The target is heat shock protein HslJ from Escherichia coli.

Target sequence: MKKVAAFVALSLLMAGCVSNDKIAVTPEQLQHHRFVLESVNGKPVTSDKNPPEISFGEKMMISGSMCNRFSGEGKLSNGELTAKGLAMTRMMCANPQLNELDNTISEMLKEGAQVDLTANQLTLATAKQTLTYKLADLMN

Starting nanobody, numbered sequentially: QLQLVESGGGLVQAGGSLRLSCTASGSGVLMGWFRQGPGKEREFVAYIDLYDGSTYYADSVKGRFTISRDNAKNTLYLQMNSLKSEDTAVYYCAAIPSYEDYTAVWGKGTRVTVSS

Computed backbone of the complex, before any changes:
């Protein structure tokens, strides 16, 4: 009786440490989804009829808009997204935040941005800037 | 139709000042300055709304650059103070002829070189 109680205490070893592996975002998780910009450095973006957005296509082609529409070939490696020079349209917007965001997205992707993806949120971050997008995939 | 001619670029030492001018041959609703540095994409610098006179600046130039307009001369200015080597670029004047189409008309640019 007494010895049996001591043995019971051993056993249910939780052998398992639950492994807390970080899983890098993959191209397949990003592709064919549309993300709408929600905040810049934690400050909400005032949206109008054409809010800033980003999407990813075949071969990690990047497309989207801030003030200007942009596109370019992306590379995703070890959770870092880069793009060699984005092609942009040549507009000037009345909303000053949008003109500045053209500068921001070009610089971030040239330097490389860390990517974090949850079920419905995409984050692109560098040492200077954090862009938070909401998943805007609609059924139709 | 609307044409823009920049002038005033040159070589200046870091910490120095320079004023750029842009003369327009017509009317616009927005006018501004953009720049493109070596190996970089073109970036927004500043603009002025010609309807209400509101001015706006990129974060990288706030407090150092001032945009202004002389309506009588149809000329846009960019006063650049406390210049840094990273301000080295070709500076472009840009204008929007109307609010119906935000495709800008661009000048040919003027080069600014900031030496350290």
């Amino acid at each position: 009786m007494k010895k049996v109680a001591a043995f019971v205490a051993l056993s249910l070893l939780m052998a398992g440490c639950v492994s807390n592996d970080k899983i890098a975002v993959t191209p397949e998780q990003l592709q064919h989804h549309r993300f709408v910009l929600e905040s810049v450095n934690g400050k909400p973006v005032t949206s109008d009829k054409n809010p800033p957005e980003i999407s990813f296509g075949e071969k990690m082609m990047i497309s989207g808009s801030m003030c200007n529409r942009f596109s370019g070939e992306g590379k995703l490696s070890n959770g870092e997204l880069t793009a060699k020079g984005l092609a942009m349209t040549r507009m000037m917007c009345a909303n000053p935040q949008l003109n500045e965001l053209d500068n921001t997205i070009s610089e971030m992707l040239k330097e490389g941005a860390q990517v974090d993806l949850t079920a419905n949120q995409l984050t692109l971050a560098t040492a200077k800037q954090t862009l938070t997008y909401k998943l805007a995939d609609l059924m139709n | 139709q609307l044409q823009l001619v920049e002038s005033g670029g040159g070589l200046v030492q870091a910490g120095g000042s320079l004023r750029l001018s842009c003369t327009a041959s017509g009317s616009g609703v927005l006018m501004g300055w953009f720049r493109q540095g070596p190996g970089k994409e073109r970036e927004f610098v500043a603009y002025i709304d010609l309807y209400d006179g509101s001015t706006y600046y990129a974060d990288s130039v706030k407090g150092r650059f001032t945009i202004s307009r002389d309506n009588a001369k149809n000329t846009l200015y960019l006063q650049m103070n406390s210049l840094k080597s990273e301000d080295t670029a070709v500076y472009y004047c840009a204008a929007i002829p109307s609010y119906e189409d935000y495709t800008a008309v661009w000048g040919k640019g003027t080069r600014v070189t900031v030496s350290s």

All structures here are computed, so every effect on binding is a prediction rather than a measurement.

## Trial 1: Y47D

Binder Y47 lies just before CDR2. Its partners are unknown because the starting design cannot be placed reliably on HslJ. As a result of Y47D, predicted affinity is neither gained nor lost. Placement remains uncertain with the small acid, and tyrosine stays.

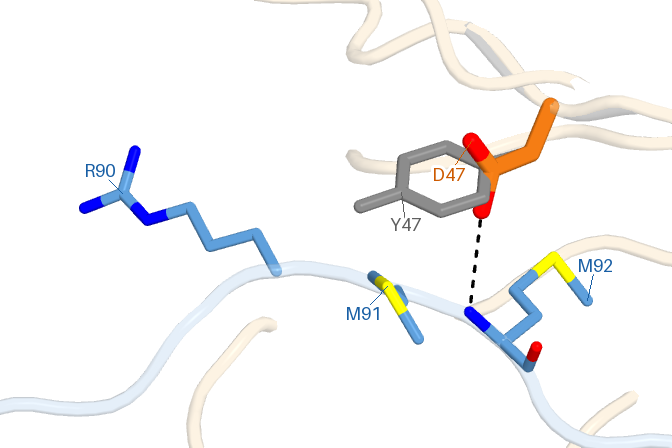
Y47D near target R90, M91 and M92, with the old binder overlaid on the new pose (old side chain gray, new orange, target blue). Dashes in these pictures mark polar contacts in a single prediction; the text follows the consensus of the predictions, so the two can differ.

## Trial 2: Y47R

The same tyrosine becomes a long, positive arginine. No effect on affinity is expected from Y47R. Neither charge at this position yields a dependable interface, so the starting design stands.

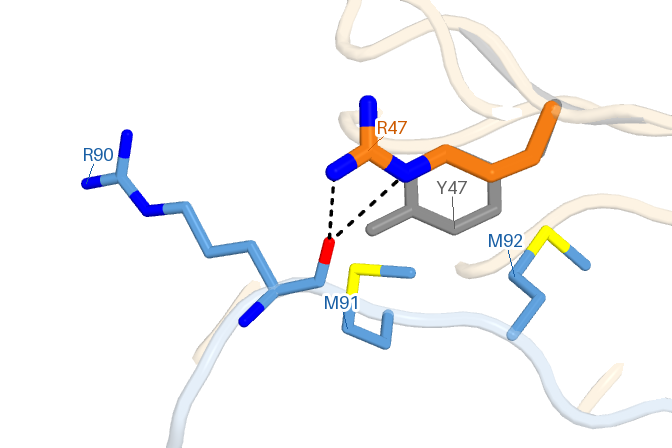
Y47R near target R90, M91 and M92, with the old binder overlaid.

## Trial 3: T103R

Binder T103, a small polar residue in CDR3, also has no known partners. Introduced into this binder, T103R is a neutral change for predicted binding. The complex remains ill defined, and threonine stays.

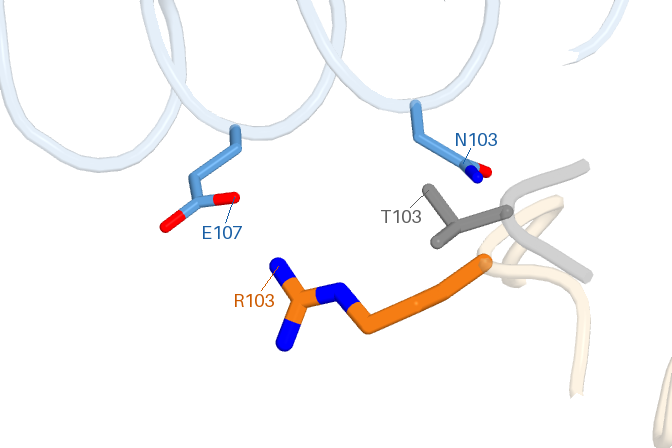
T103R near target N103 and E107, with the old binder overlaid.

## Trial 4: G32F/Y47L

This pair adds a ring just after CDR1 and removes one before CDR2, at positions whose contacts are unknown. As long as G32F/Y47L is included, the binder is expected to underperform the starting design. No reliable structure explains why, and both substitutions are dropped.

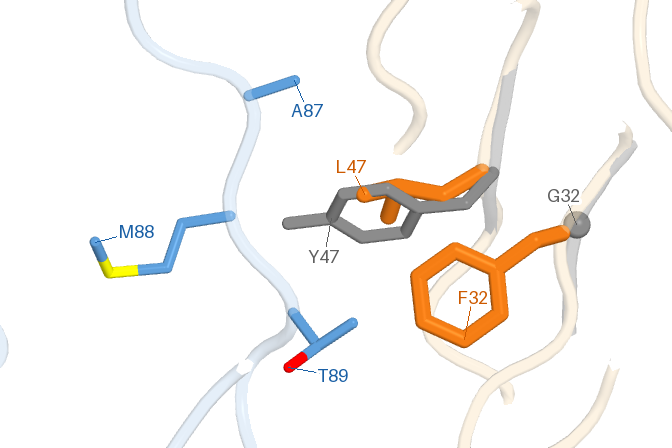
G32F/Y47L near target A87, M88 and T89, with the old binder overlaid.

## Trial 5: Y102N

Binder Y102, a bulky CDR3 residue without established contacts, becomes a small amide. With Y102N, predicted binding improves greatly. N102 rests against target M91, M92 and C93, and its backbone hydrogen-bonds to that of M92. Such a bond needs no particular side chain, but a compact one may let the two loops meet more easily. This becomes the best design so far.

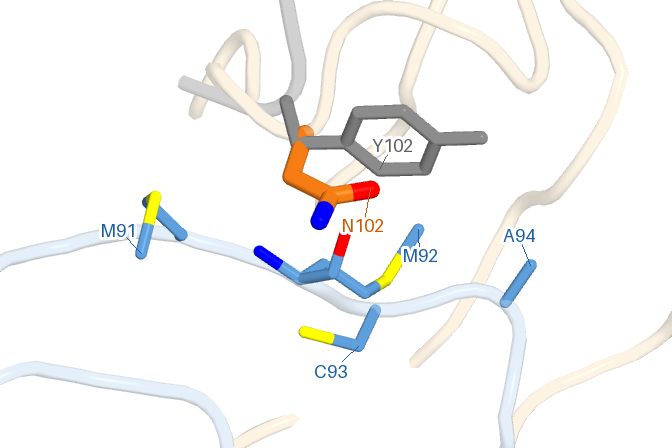
Y102N beside target M91, M92, C93 and A94.

## Trial 6: I96V/N102F

In CDR3, I96 touches target M92, and N102 lies along target M91 to C93. As a result of I96V/N102F, much predicted affinity is lost. The binder can no longer be placed reliably. The ring at 102 is a plausible cause, although the shorter valine may contribute. Neither is kept.

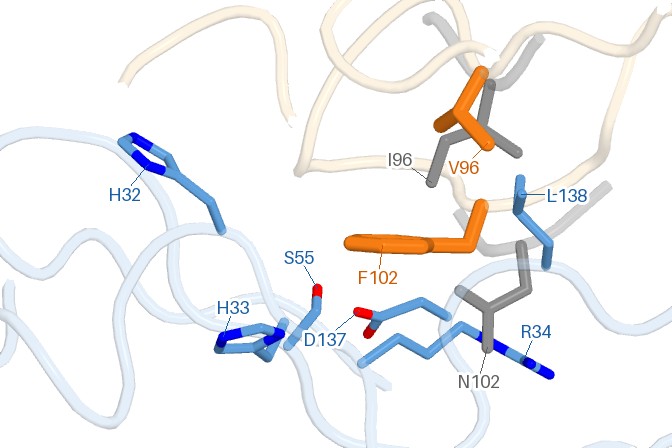
I96V/N102F near target H32, H33, R34 and D137, with the old binder overlaid.

## Trial 7: D49N/I96L

Binder D49 in CDR2 has no lasting target contact, while I96 meets target M92. The predicted effect of D49N/I96L on affinity is beneficial. N49 also lacks a steady partner, and L96 only grazes target M92 and A94. Binder Y99 gains packing against target A94, while binder R42 loses a hydrogen bond to the target T89 backbone. Leucine branches farther from the backbone and may let CDR3 settle differently, but removing the charge could also matter. Both carry forward.

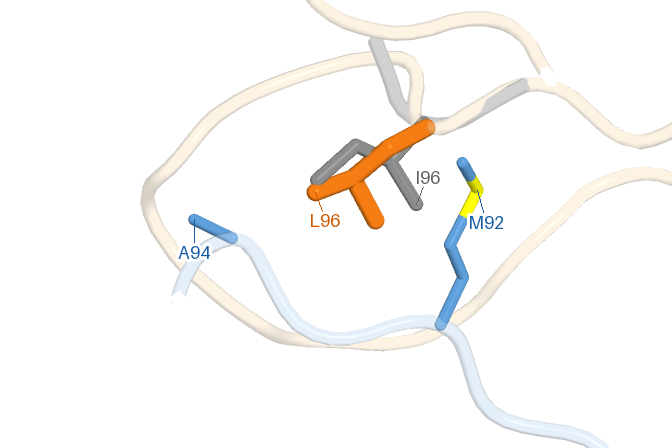
I96L beside target M92 and A94.

## Trial 8: L96I/N102Y

Binder L96, brushing target M92 and A94, and N102, against target M91 to C93, revert to their starting identities. Introduced together, L96I/N102Y is a large setback for predicted binding. Placement becomes uncertain again, suggesting that D49N, the only remaining substitution, cannot define the interface alone. The reversions are discarded.

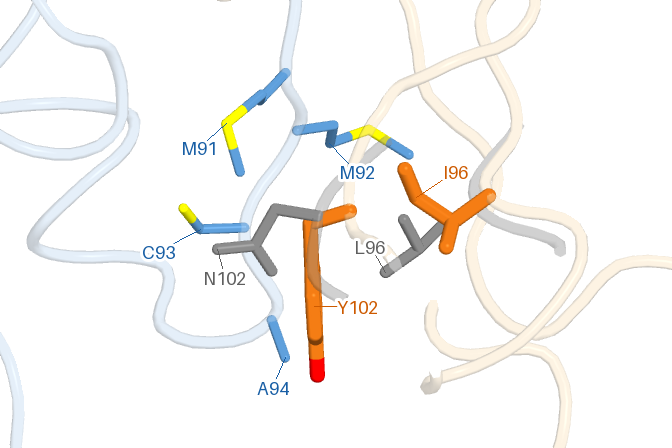
L96I/N102Y near target M91 to A94.

## Trial 9: L96V/N102Y

The same two binder residues, both beside target M92, become valine and tyrosine. With L96V/N102Y included, the binder is expected to fall far below the best design so far. Yet V96 packs against target M92, while Y102 keeps the backbone bond and touches target M91, C93 and A94. Binder Y47 shifts from target M92 to A94 and binder Y99 loses A94, although binder L30 and R42 gain contacts. The rearrangement may reflect a poorer fit, and the pair is dropped.

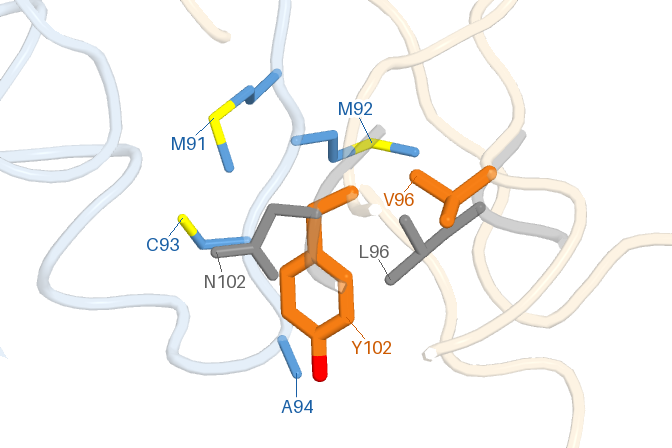
L96V/N102Y beside target M91 to A94.

## Trial 10: Y51D/N102Y

Binder Y51 in CDR2 has no steady partner, whereas N102 adjoins target M91 to C93. With Y51D/N102Y, predicted binding suffers. D51 forms no lasting contact. Y102 retains the backbone bond and packs against target K49, M91 and C93, but not M92. Losing that packing may matter, although binder L30 now reaches M92. Neither substitution is kept.

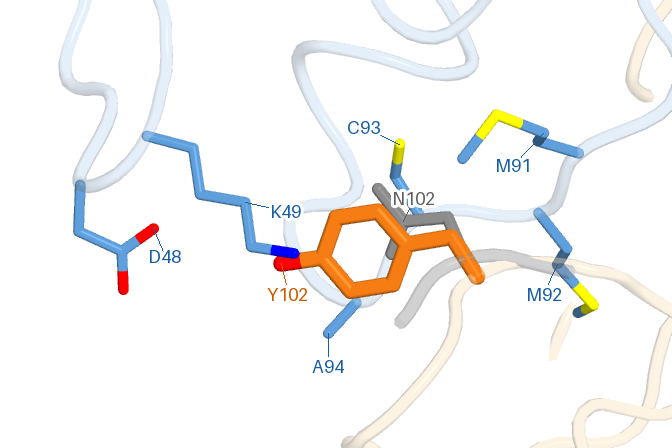
N102Y near target D48, K49 and M91 to A94.

## Trial 11: Y51N/N102Y

The unengaged binder Y51 now takes a neutral amide, and N102, on the target's methionine loop, again becomes tyrosine. As a result of Y51N/N102Y, predicted affinity is lost. N51 finds no steady partner, and Y102 keeps its backbone bond but packs only against target M91. A new salt bridge between binder E41 and target K110 apparently cannot compensate, and the pair is dropped. Every return of a ring to 102 fares worse, which implicates it, though it never returns alone.

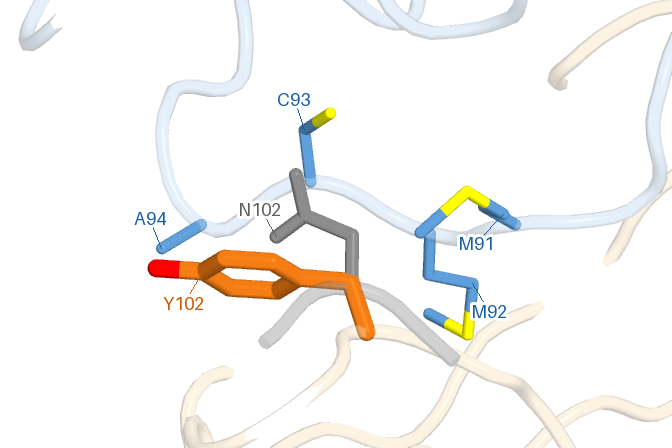
N102Y beside target M91 to A94.

## Trial 12: G28A/L30V

In CDR1, G28 has no persistent contact and L30 leans on target A94. The expected effect of G28A/L30V on affinity is beneficial. A28 stays unengaged, while V30 meets target M92. Binder Y47, Y56 and L96 gain packing against target A94, Q97 and M92, respectively. Alanine may stiffen the loop, and the smaller valine may allow a closer approach, but their contributions cannot be separated. Both carry forward.

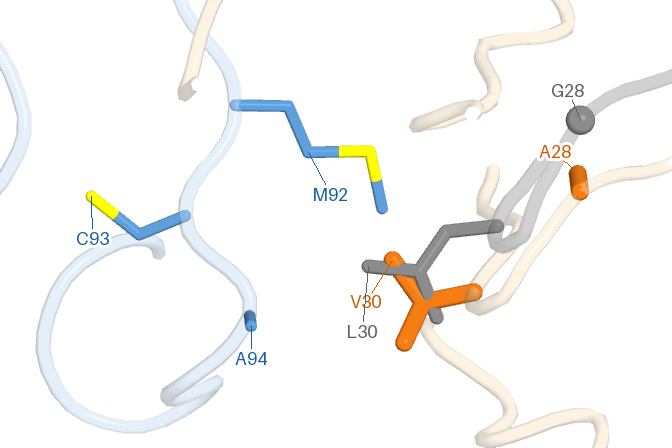
G28A/L30V near target M92, C93 and A94.

## Trial 13: P97K/E100D

Neither P97 nor E100 in the binder's CDR3 touches the target consistently. Introduced into this binder, P97K/E100D is a slight improvement for predicted binding. The flexible, positive lysine and the shorter acid also lack steady partners, so contacts do not explain the gain. Both are kept.

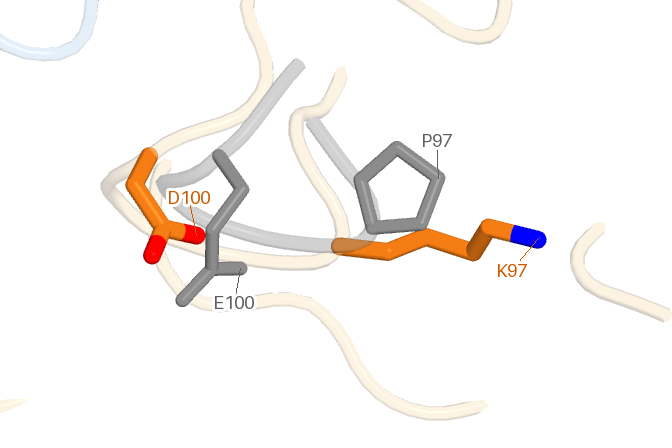
P97K/E100D, with no target residue close enough to draw.

## Trial 14: Y56L/A95S

Binder Y56, just after CDR2, lies against target P96, Q97 and E100 and hydrogen-bonds to E100. Binder A95 skims target M92. As long as Y56L/A95S is included, the binder is predicted to trail the best design so far. L56 reaches only target P96, while S95 still skims M92. Binder Y47 loses target M92, and binder W106 loses its hydrogen bond to the target R90 backbone. Leucine probably cannot replace tyrosine's broad ring and hydroxyl, though serine may share responsibility. Both are dropped.

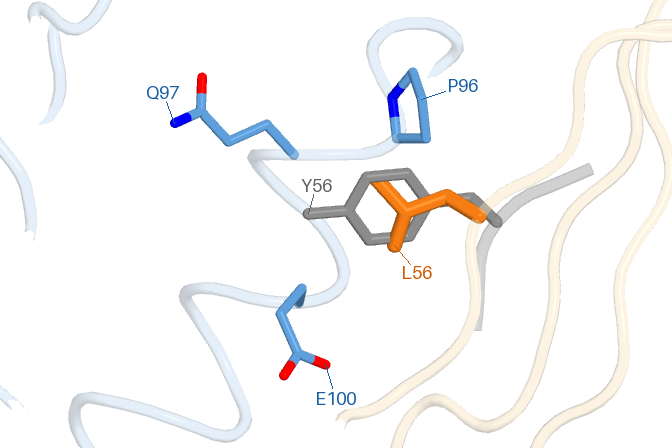
Y56L beside target P96, Q97 and E100.

## Trial 15: T103D

Binder T103, which has no lasting target contact, takes a negative charge. With T103D, predicted binding is essentially unaffected. D103 is likewise unengaged. Binder N102 loses packing against target M92 and binder W106 its bond to target R90, apparently at little net cost. Threonine stays.

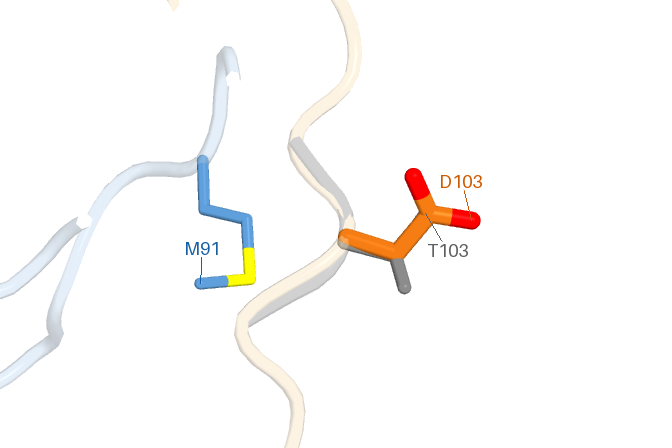
T103D near target M91.

## What HslJ wants from a binder

The best design overall carries G28A/L30V/D49N/I96L/P97K/E100D/Y102N. Its interface is modelled with confidence, and it is predicted to bind far better than the start.

Final sequence: QLQLVESGGGLVQAGGSLRLSCTASGSAVVMGWFRQGPGKEREFVAYINLYDGSTYYADSVKGRFTISRDNAKNTLYLQMNSLKSEDTAVYYCAALKSYDDNTAVWGKGTRVTVSS

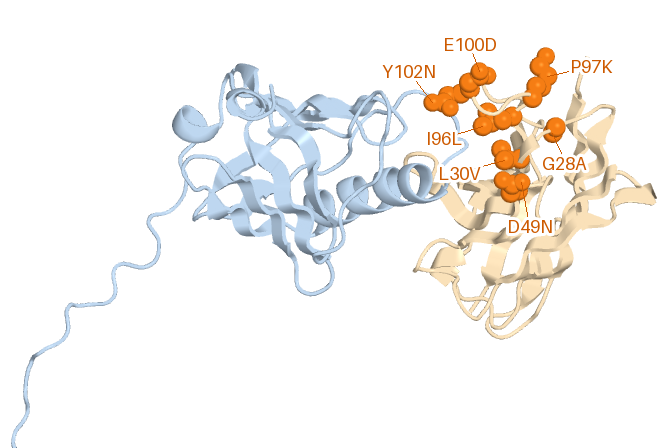
The final complex, with the target pale blue, the binder pale orange and substituted side chains as orange spheres.

The predictions favor a binder that embraces the target loop from R90 to A94. Hydrophobic binder residues F34, Y47 and L96 gather around target M92, while a compact asparagine at binder position 102 pairs with its backbone. Binder Y47 and W106 add hydrogen bonds to the backbones of target A94 and R90, respectively.

On the adjoining helix, the models favor aromatic side chains: binder F44 against target N99 and E100, and binder Y56 for both packing and a hydrogen bond to target E100.

The predictions argue against phenylalanine or tyrosine at binder position 102 and, less certainly, leucine at 56. Charges tried at binder positions 47 and 103 bring no predicted benefit.